Notebook on a nanobody against a bacterial carrier domain

The surface covered by this binder had two characters. Along the target's helices ran a greasy patch made of L36, F39, A40, C43 and A44, with I11 close by. Beside it sat an acidic cluster, E46, E47 and E48, which led into a loop, G50 to S54, and then to V55 and D56. The target was a carrier domain-containing protein from the Terrabacteria group; carrier domains ferry reaction intermediates on an attached prosthetic group. Everything below, structures and outcomes alike, was computed by a structure prediction model and not measured at the bench.

Target sequence: MQKFLETMADIFEVDVEDLDMSVPFRDVEAYDFDSLKGFAIICAFEEEYGKEVSVDTFLECKTLADLYALTGLEG

The binder was a nanobody, numbered sequentially along the chain shown and not by an antibody scheme.

Starting binder sequence: QVQLVESGGGLVQAGDSLTLSCAASGRTSNIRRMGWFRQHPGKEREFVASINTTRGWTYYADSVKGRFTISRDDVKNMVYLQMNSLKPEDTAVYYCAAVEARRPGGVLRLTAYWGQGTQVTVSS

Modelled complex:
Amino acid sequence: MQKFLETMADIFEVDVEDLDMSVPFRDVEAYDFDSLKGFAIICAFEEEYGKEVSVDTFLECKTLADLYALTGLEG
Amino acid sequence: QVQLVESGGGLVQAGDSLTLSCAASGRTSNIRRMGWFRQHPGKEREFVASINTTRGWTYYADSVKGRFTISRDDVKNMVYLQMNSLKPEDTAVYYCAAVEARRPGGVLRLTAYWGQGTQVTVSS
């Protein structure tokens, strides 16, 4: 969990403490989400977890909790 | 830093083909993914295609699958988008994108880059 949050915070350019796992990340103004950040997230799954995340699968994820579930990790 | 420069855009007729090129320069050795996005007037940029630089795995948006092909020249640090059977709805500004992955001190750092964009216009 902590490594995942650190990676997301780096991509969104926020502090880990500012992340909310339950809120749609596209709706959080501070994250300033755009498709390039989405592109970076998909790359992070490959680099950190060895997971291939399709763009279609990514588009179905609304929250950071949805993304974390794709890692296959617990807690 | 990584710089991305697109070329090959232009005005074509429906059914035509066009090849876009993207040249990467600067700190290119850690680029792990390159791709293309496009922006229709008044809309957000949408994904078109990408290629993984380590294994060459390709990914496509459903709207271009079977018509567009992404490829990479590892030696030249070039990425190409071959666009066949173009339709008026393919009209957009096309942007090259790249993700650099580095591990300073063992911690993954991801940096993403846009190119400046190249206009593709497909008339009916």
């Amino acid at each position: 969990m902590q490594k995942f949050l650190e990676t997301m915070a780096d991509i969104f350019e926020v502090d880990v403490e500012d992340l909310d796992m339950s809120v749609p990340f596209r709706d959080v103004e501070a994250y300033d989400f755009d498709s390039l950040k989405g592109f970076a997230i998909i790359c992070a799954f490959e680099e950190e977890y060895g997971k291939e995340v399709s763009v279609d699968t990514f588009l179905e994820c609304k929250t950071l909790a949805d993304l974390y579930a794709l890692t296959g990790l617990e807690g | 830093q990584v710089q991305l420069v697109e070329s090959g855009g232009g005005l074509v007729q429906a059914g035509d083909s066009l090849t876009l090129s993207c040249a990467a320069s600067g700190r290119t050795s850690n680029i792990r993914r390159m791709g293309w996005f496009r922006q229709h007037p008044g809309k957000e940029r949408e994904f078109v295609a990408s290629i993984n630089t380590t294994r060459g795995w390709t990914y496509y948006a459903d709207s271009v699958k079977g018509r567009f092909t992404i490829s990479r020249d590892d030696v030249k640090n070039m990425v190409y988008l071959q666009m066949n059977s173009l339709k008026p709805e393919d009209t957009a500004v096309y942007y090259c994108a790249a993700v650099e992955a580095r591990r300073p001190g063992g911690v993954l750092r991801l940096t993403a880059y846009w190119g400046q964009g190249t206009q593709v216009t497909v008339s009916s």

In the starting model, binder residues A97, V99, L108 and L110 of CDR3 lay over the greasy patch, helped by framework residues F37 and W114. Binder R32 and R33 of CDR1 and R103 of CDR3 paired with the target's glutamates, and W57 of CDR2 rested on the loop at E52. One blemish was binder D62, whose negative charge sat near the target's D56. This was the first incumbent.

The first swap was L108I, in CDR3. L108 had packed against the target's A44, E47 and E48. Under L108I, the predicted affinity of this binder hardly moved, and the incumbent stayed. I108 still lay against E47 and E48 but no longer against A44. The two side chains are equally greasy and similar in size, which probably explains the tie.

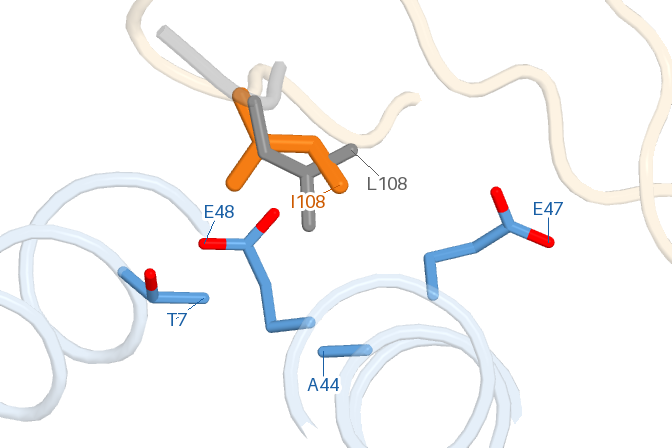
Close-up of L108I, with the old side chain in gray, the new one in orange and target residues T7, A44, E47 and E48 in blue. Dashes in these pictures mark polar contacts in a single prediction; the discussion ignores those that don't recur across predictions.

Next came L110N, also in CDR3, where L110 had packed on the target's I11, C43 and A44. After L110N, the predicted affinity for the target was lower, and the incumbent was kept. The model could not place N110 with confidence, so its contacts can't be read. A likely reason is that a polar side chain was a poor substitute for a greasy one among greasy neighbors.

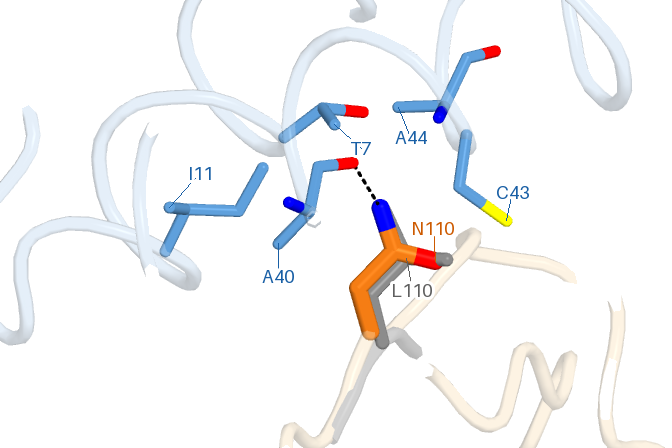
Close-up of L110N, with target residues T7, I11, A40, C43 and A44.

T54I changed a CDR2 residue that had no steady contact with the target. For the T54I variant, the interface was predicted to bind no differently, so the swap was not carried forward. I54 found no steady contact either. Nearby, binder Y59 picked up a hydrogen bond to the target's E46, but that gain did not show in the outcome.

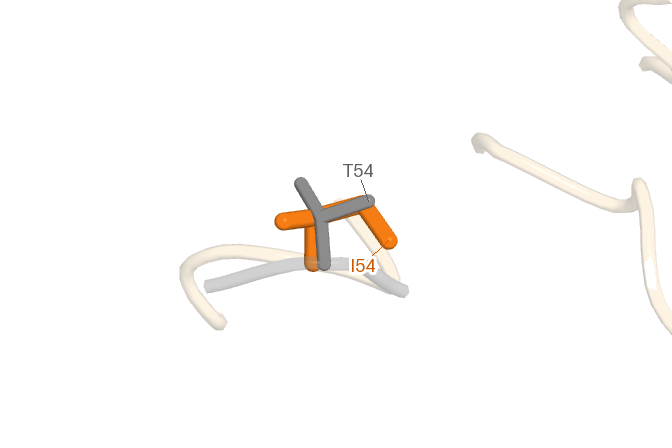
Close-up of T54I, where no target residue is close enough to be drawn.

A97L enlarged a small CDR3 residue that had packed on the target's F39. Under A97L, the predicted affinity moved downward, and the incumbent stayed. L97 had no reliable modelled position. The bulkier side chain may have been too large for the space A97 filled, though the uncertain placement leaves that open.

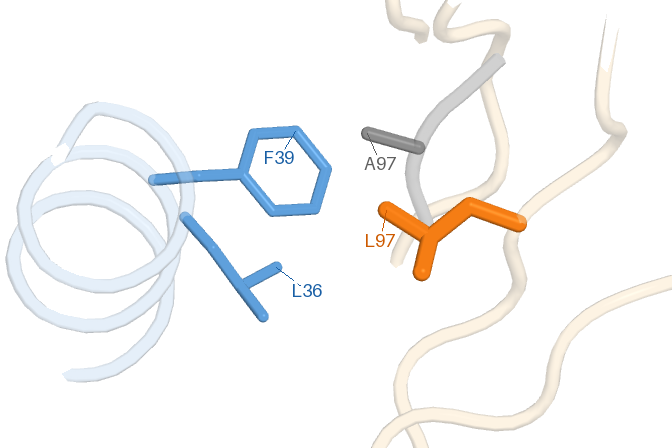
Close-up of A97L, with target residues L36 and F39.

L108R returned to the residue that had packed on A44, E47 and E48, this time bringing a positive charge. After L108R, the predicted affinity was far lower, and the design was dropped. R108 could not be placed with confidence. Charge alone would seem to suit E47 and E48, so the loss of a greasy side chain probably cost more than the charge could repay.

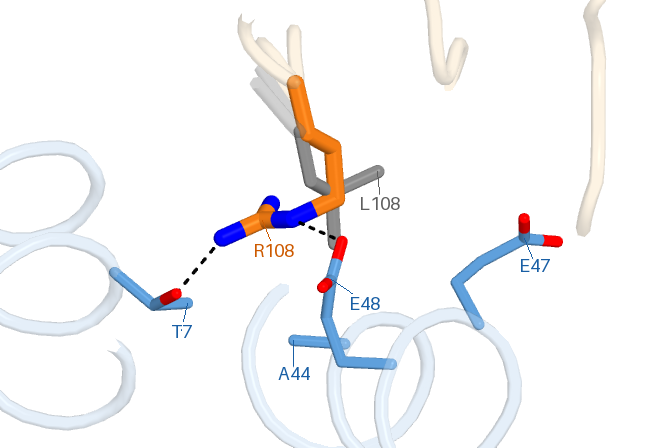
Close-up of L108R, with target residues T7, A44, E47 and E48.

R33Y was a swap in CDR1, where R33 had packed on the target's F39 and formed a salt bridge with E46. For the R33Y variant, the interface was predicted to bind about equally well, and the incumbent held. Y33 packed on F39, C43 and E46 and made a hydrogen bond to E46. That bond, with the added packing, may have offset the lost salt bridge. Binder F37 and F47 also shifted their contacts, and D62 was no longer close to D56.

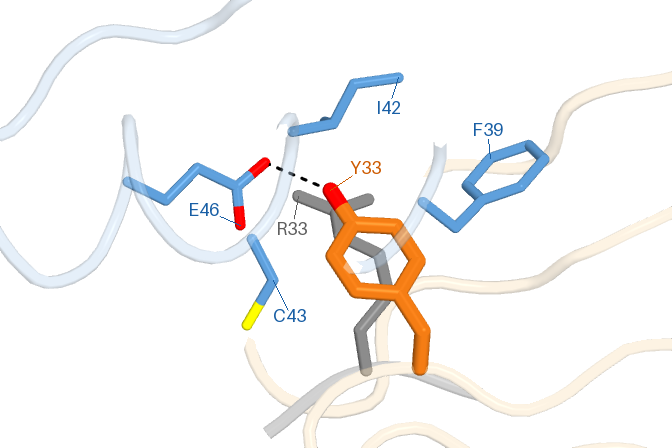
Close-up of R33Y, with target residues F39, I42, C43 and E46.

Y113W exchanged one aromatic residue for another near the end of CDR3, where Y113 had only grazed the target's L36. Under Y113W, the predicted affinity stayed about level, and the swap was not kept. W113 touched L36 just as lightly. With so little contact before or after, a small effect was unsurprising.

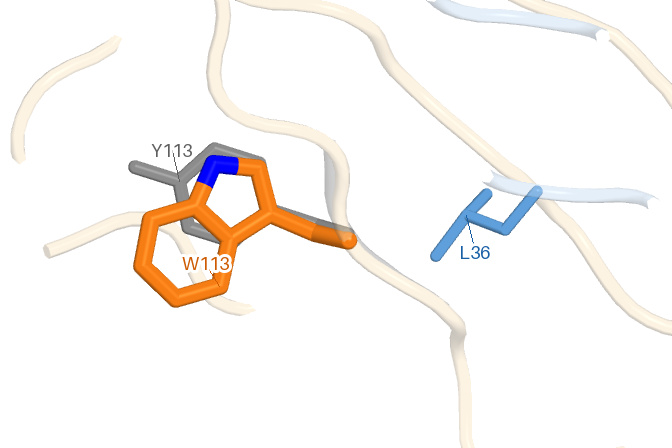
Close-up of Y113W, with target residue L36.

A101R put a long, positively charged side chain where A101, in CDR3, had packed on the target's E47. After A101R, the affinity was predicted to be lower, and the incumbent stayed. R101 did form salt bridges with E47 and E48. Meanwhile binder R103 lost its hydrogen bond to the backbone of E47 and came near the like-charged K3 of the target, while L108 left A44 and E47 for T7. The new charge probably disturbed contacts that were already working.

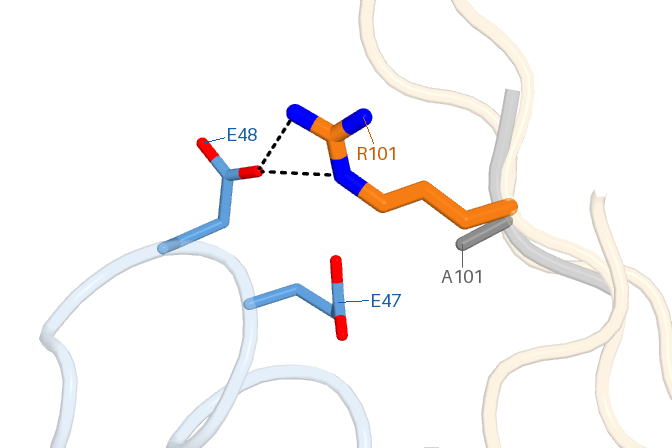
Close-up of A101R, with target residues E47 and E48.

T58I made a CDR2 residue greasier; T58 had no steady contact with the target. For the T58I variant, the interface was predicted to bind better, and this design became the incumbent. I58 did not touch the target steadily either. Its neighbor Y59 gained hydrogen bonds to E46 and to the backbone of V53, along with packing on V53. The benefit may therefore have been indirect, through Y59.

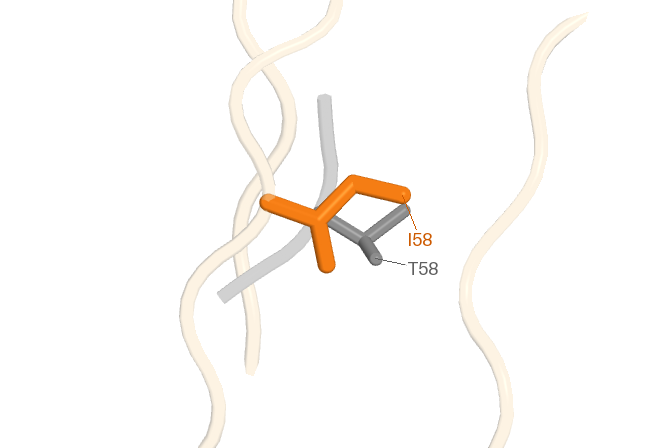
Close-up of T58I, where no target residue is close enough to be drawn.

With I58 in place, R33K kept the positive charge in CDR1 but changed its carrier. R33 had packed on the target's F39 and C43 and bridged to E46. Under R33K, the predicted affinity moved upward, and K33 joined the incumbent. K33 held the salt bridge and the packing and also lay against E46. Y59 lost its contact with V55, and A101 its contact with E47. The closer fit to E46 may have helped, but the contacts don't settle why lysine came out ahead.

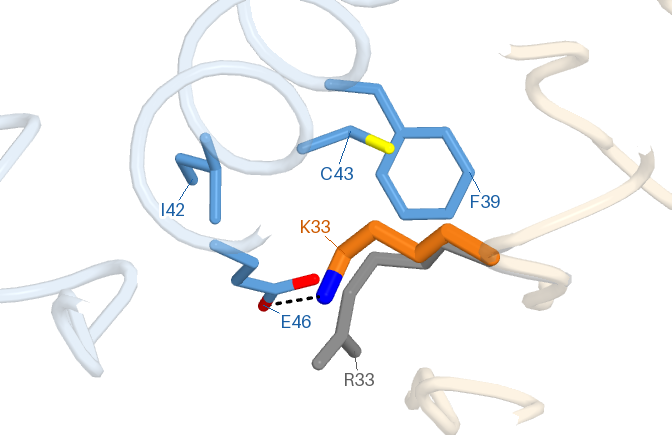
Close-up of R33K, with target residues F39, I42, C43 and E46.

A97F tried a large aromatic residue at the CDR3 position where A97 had packed on the target's F39. After A97F, the predicted affinity was far lower, and the incumbent stayed. F97 still packed on F39, but K33 no longer packed on E46, R55 lost a hydrogen bond to the backbone of E46, and V99 left A40. Size is the likely problem, as the bulk seems to have unsettled its neighbors.

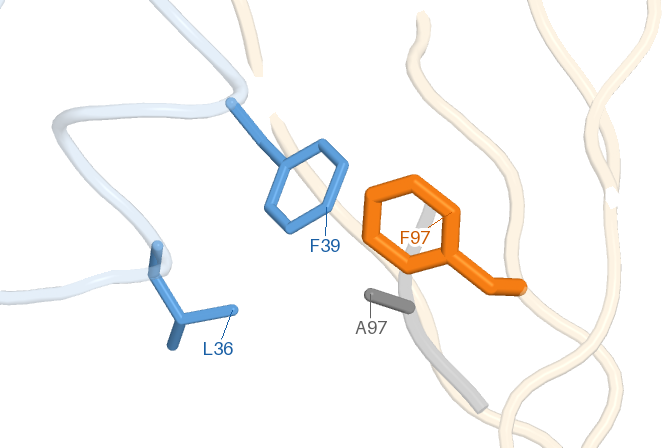
Close-up of A97F, with target residues L36 and F39.

L108I was then tried again on the newer incumbent, in which L108 packed on the target's A44 and E47. For this L108I variant, the interface was predicted to bind about as before, and L108 was retained. I108 packed on E48 instead, and binder N52 gained a hydrogen bond to E47. As before, one greasy side chain of similar size seemed to stand in for the other.

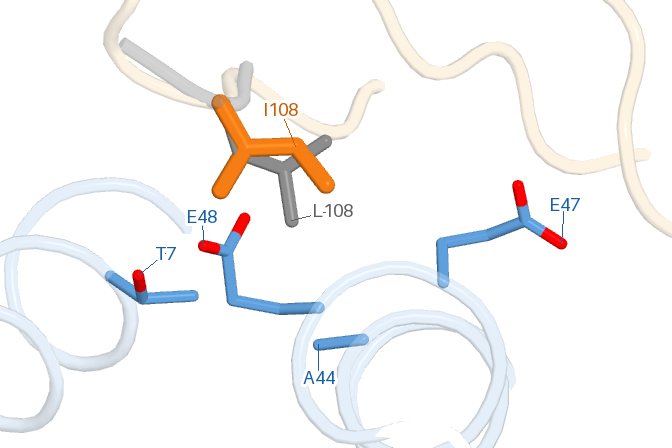
Close-up of L108I on the later incumbent, with target residues T7, A44, E47 and E48.

Y59M altered a busy CDR2 residue. Y59 had packed on the target's E52, V53 and S54 and made hydrogen bonds to E52 and to the backbone of V53. Under Y59M, the predicted affinity moved upward, and M59 was carried forward. M59 kept all three packing contacts but neither hydrogen bond, and N52 stopped packing on E46. The listed contacts don't explain the gain; they suggest only that the hydrogen bonds were dispensable here.

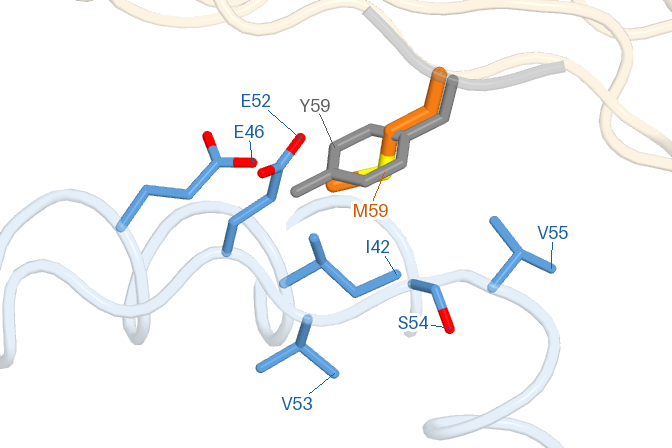
Close-up of Y59M, with target residues I42, E46, E52, V53, S54 and V55.

K33A cut back the CDR1 lysine, which had packed on the target's F39, C43 and E46 and bridged to E46. After K33A, the predicted affinity was far lower, and the incumbent stayed. A33 reached only F39. R55 formed a salt bridge with E46 in its place, but evidently not enough to compensate. The loss of both charge and length at position 33 is the plain suspect.

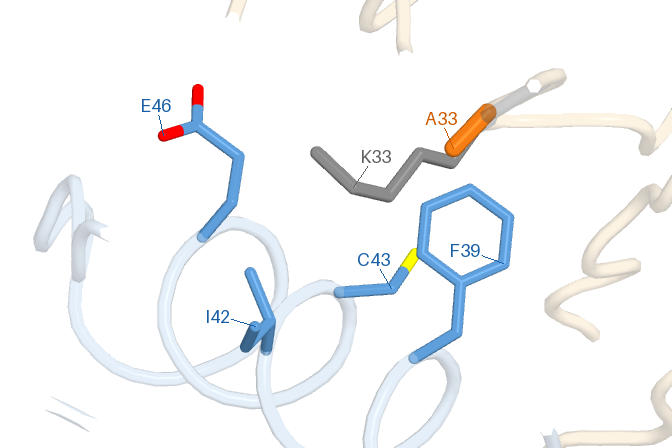
Close-up of K33A, with target residues F39, I42, C43 and E46.

K33R put arginine back at that same position, now alongside I58 and M59. For the K33R variant, the interface was predicted to bind worse, and K33 remained. R33 kept the salt bridge with E46 and the packing on F39, but not the packing on C43 or E46. W57 left G50, and M59 moved from V53 and S54 toward I42 and V55. Since the charge was unchanged, the weaker packing may be to blame.

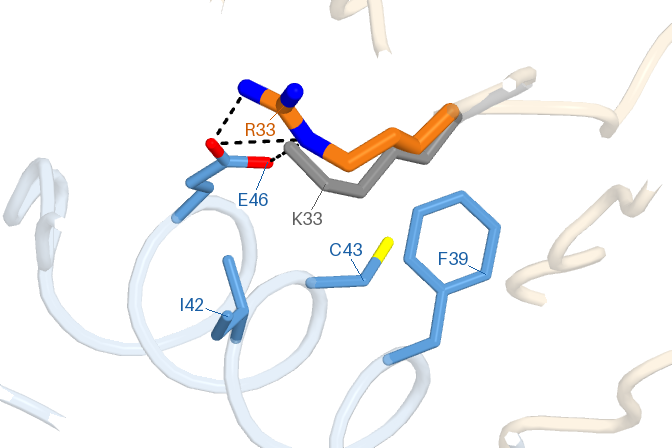
Close-up of K33R, with target residues F39, I42, C43 and E46.

R55K was a swap in CDR2, where R55 had made a hydrogen bond to the backbone of the target's E46. Under R55K, the predicted affinity barely moved, and R55 was kept. K55 only skimmed E46 and E47, while N52 gained a hydrogen bond to E47, M59 left V53 and L108 left E47. Both side chains carry a positive charge, which may be what mattered most beside these glutamates.

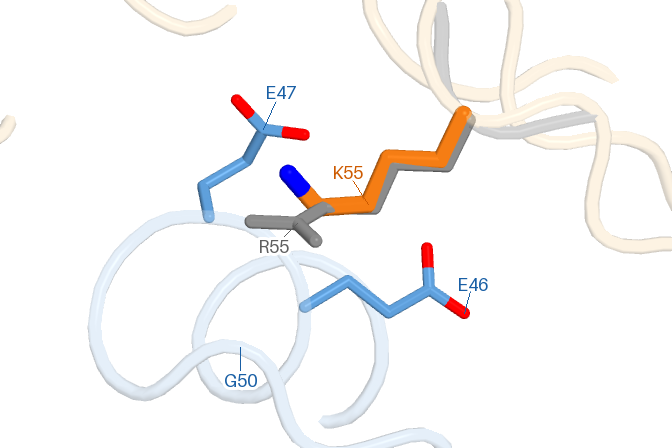
Close-up of R55K, with target residues E46, E47 and G50.

The best design overall was therefore the incumbent carrying T58I, R33K and Y59M, and it was predicted to bind far better than the starting binder.

Final binder sequence: QVQLVESGGGLVQAGDSLTLSCAASGRTSNIRKMGWFRQHPGKEREFVASINTTRGWIMYADSVKGRFTISRDDVKNMVYLQMNSLKPEDTAVYYCAAVEARRPGGVLRLTAYWGQGTQVTVSS

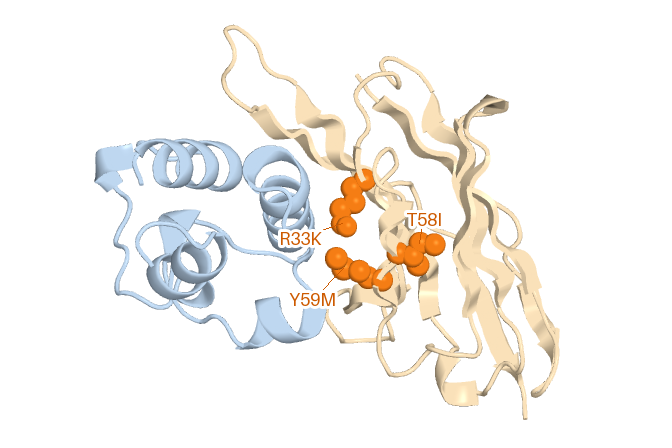
The whole final complex, with the target in pale blue, the binder in pale orange and the side chains that differ from the start shown as orange spheres.

Taken together, the predictions favor a binder that matches both characters of this surface. Over the greasy patch, position 108 wants a greasy side chain, leucine or isoleucine, and not arginine. Position 110 did better with leucine than with asparagine. Position 97, against F39, should stay small, since both leucine and phenylalanine were predicted to cost affinity. Facing E46, position 33 needs a side chain that can both pack and make a polar contact. Lysine was favored, arginine and tyrosine were about equal in the starting background, and alanine was much the worst. Position 55 tolerated either arginine or lysine. More positive charge is not automatically better, as A101R showed when it gained salt bridges and still fell behind. Along the E52 to S54 loop, methionine at 59 was preferred to tyrosine, and isoleucine at 58 helped without steady contact of its own, for reasons that remain uncertain. Binder R32 and R103 also pair with the glutamates in the final model, but they were never varied, so their importance is only presumed.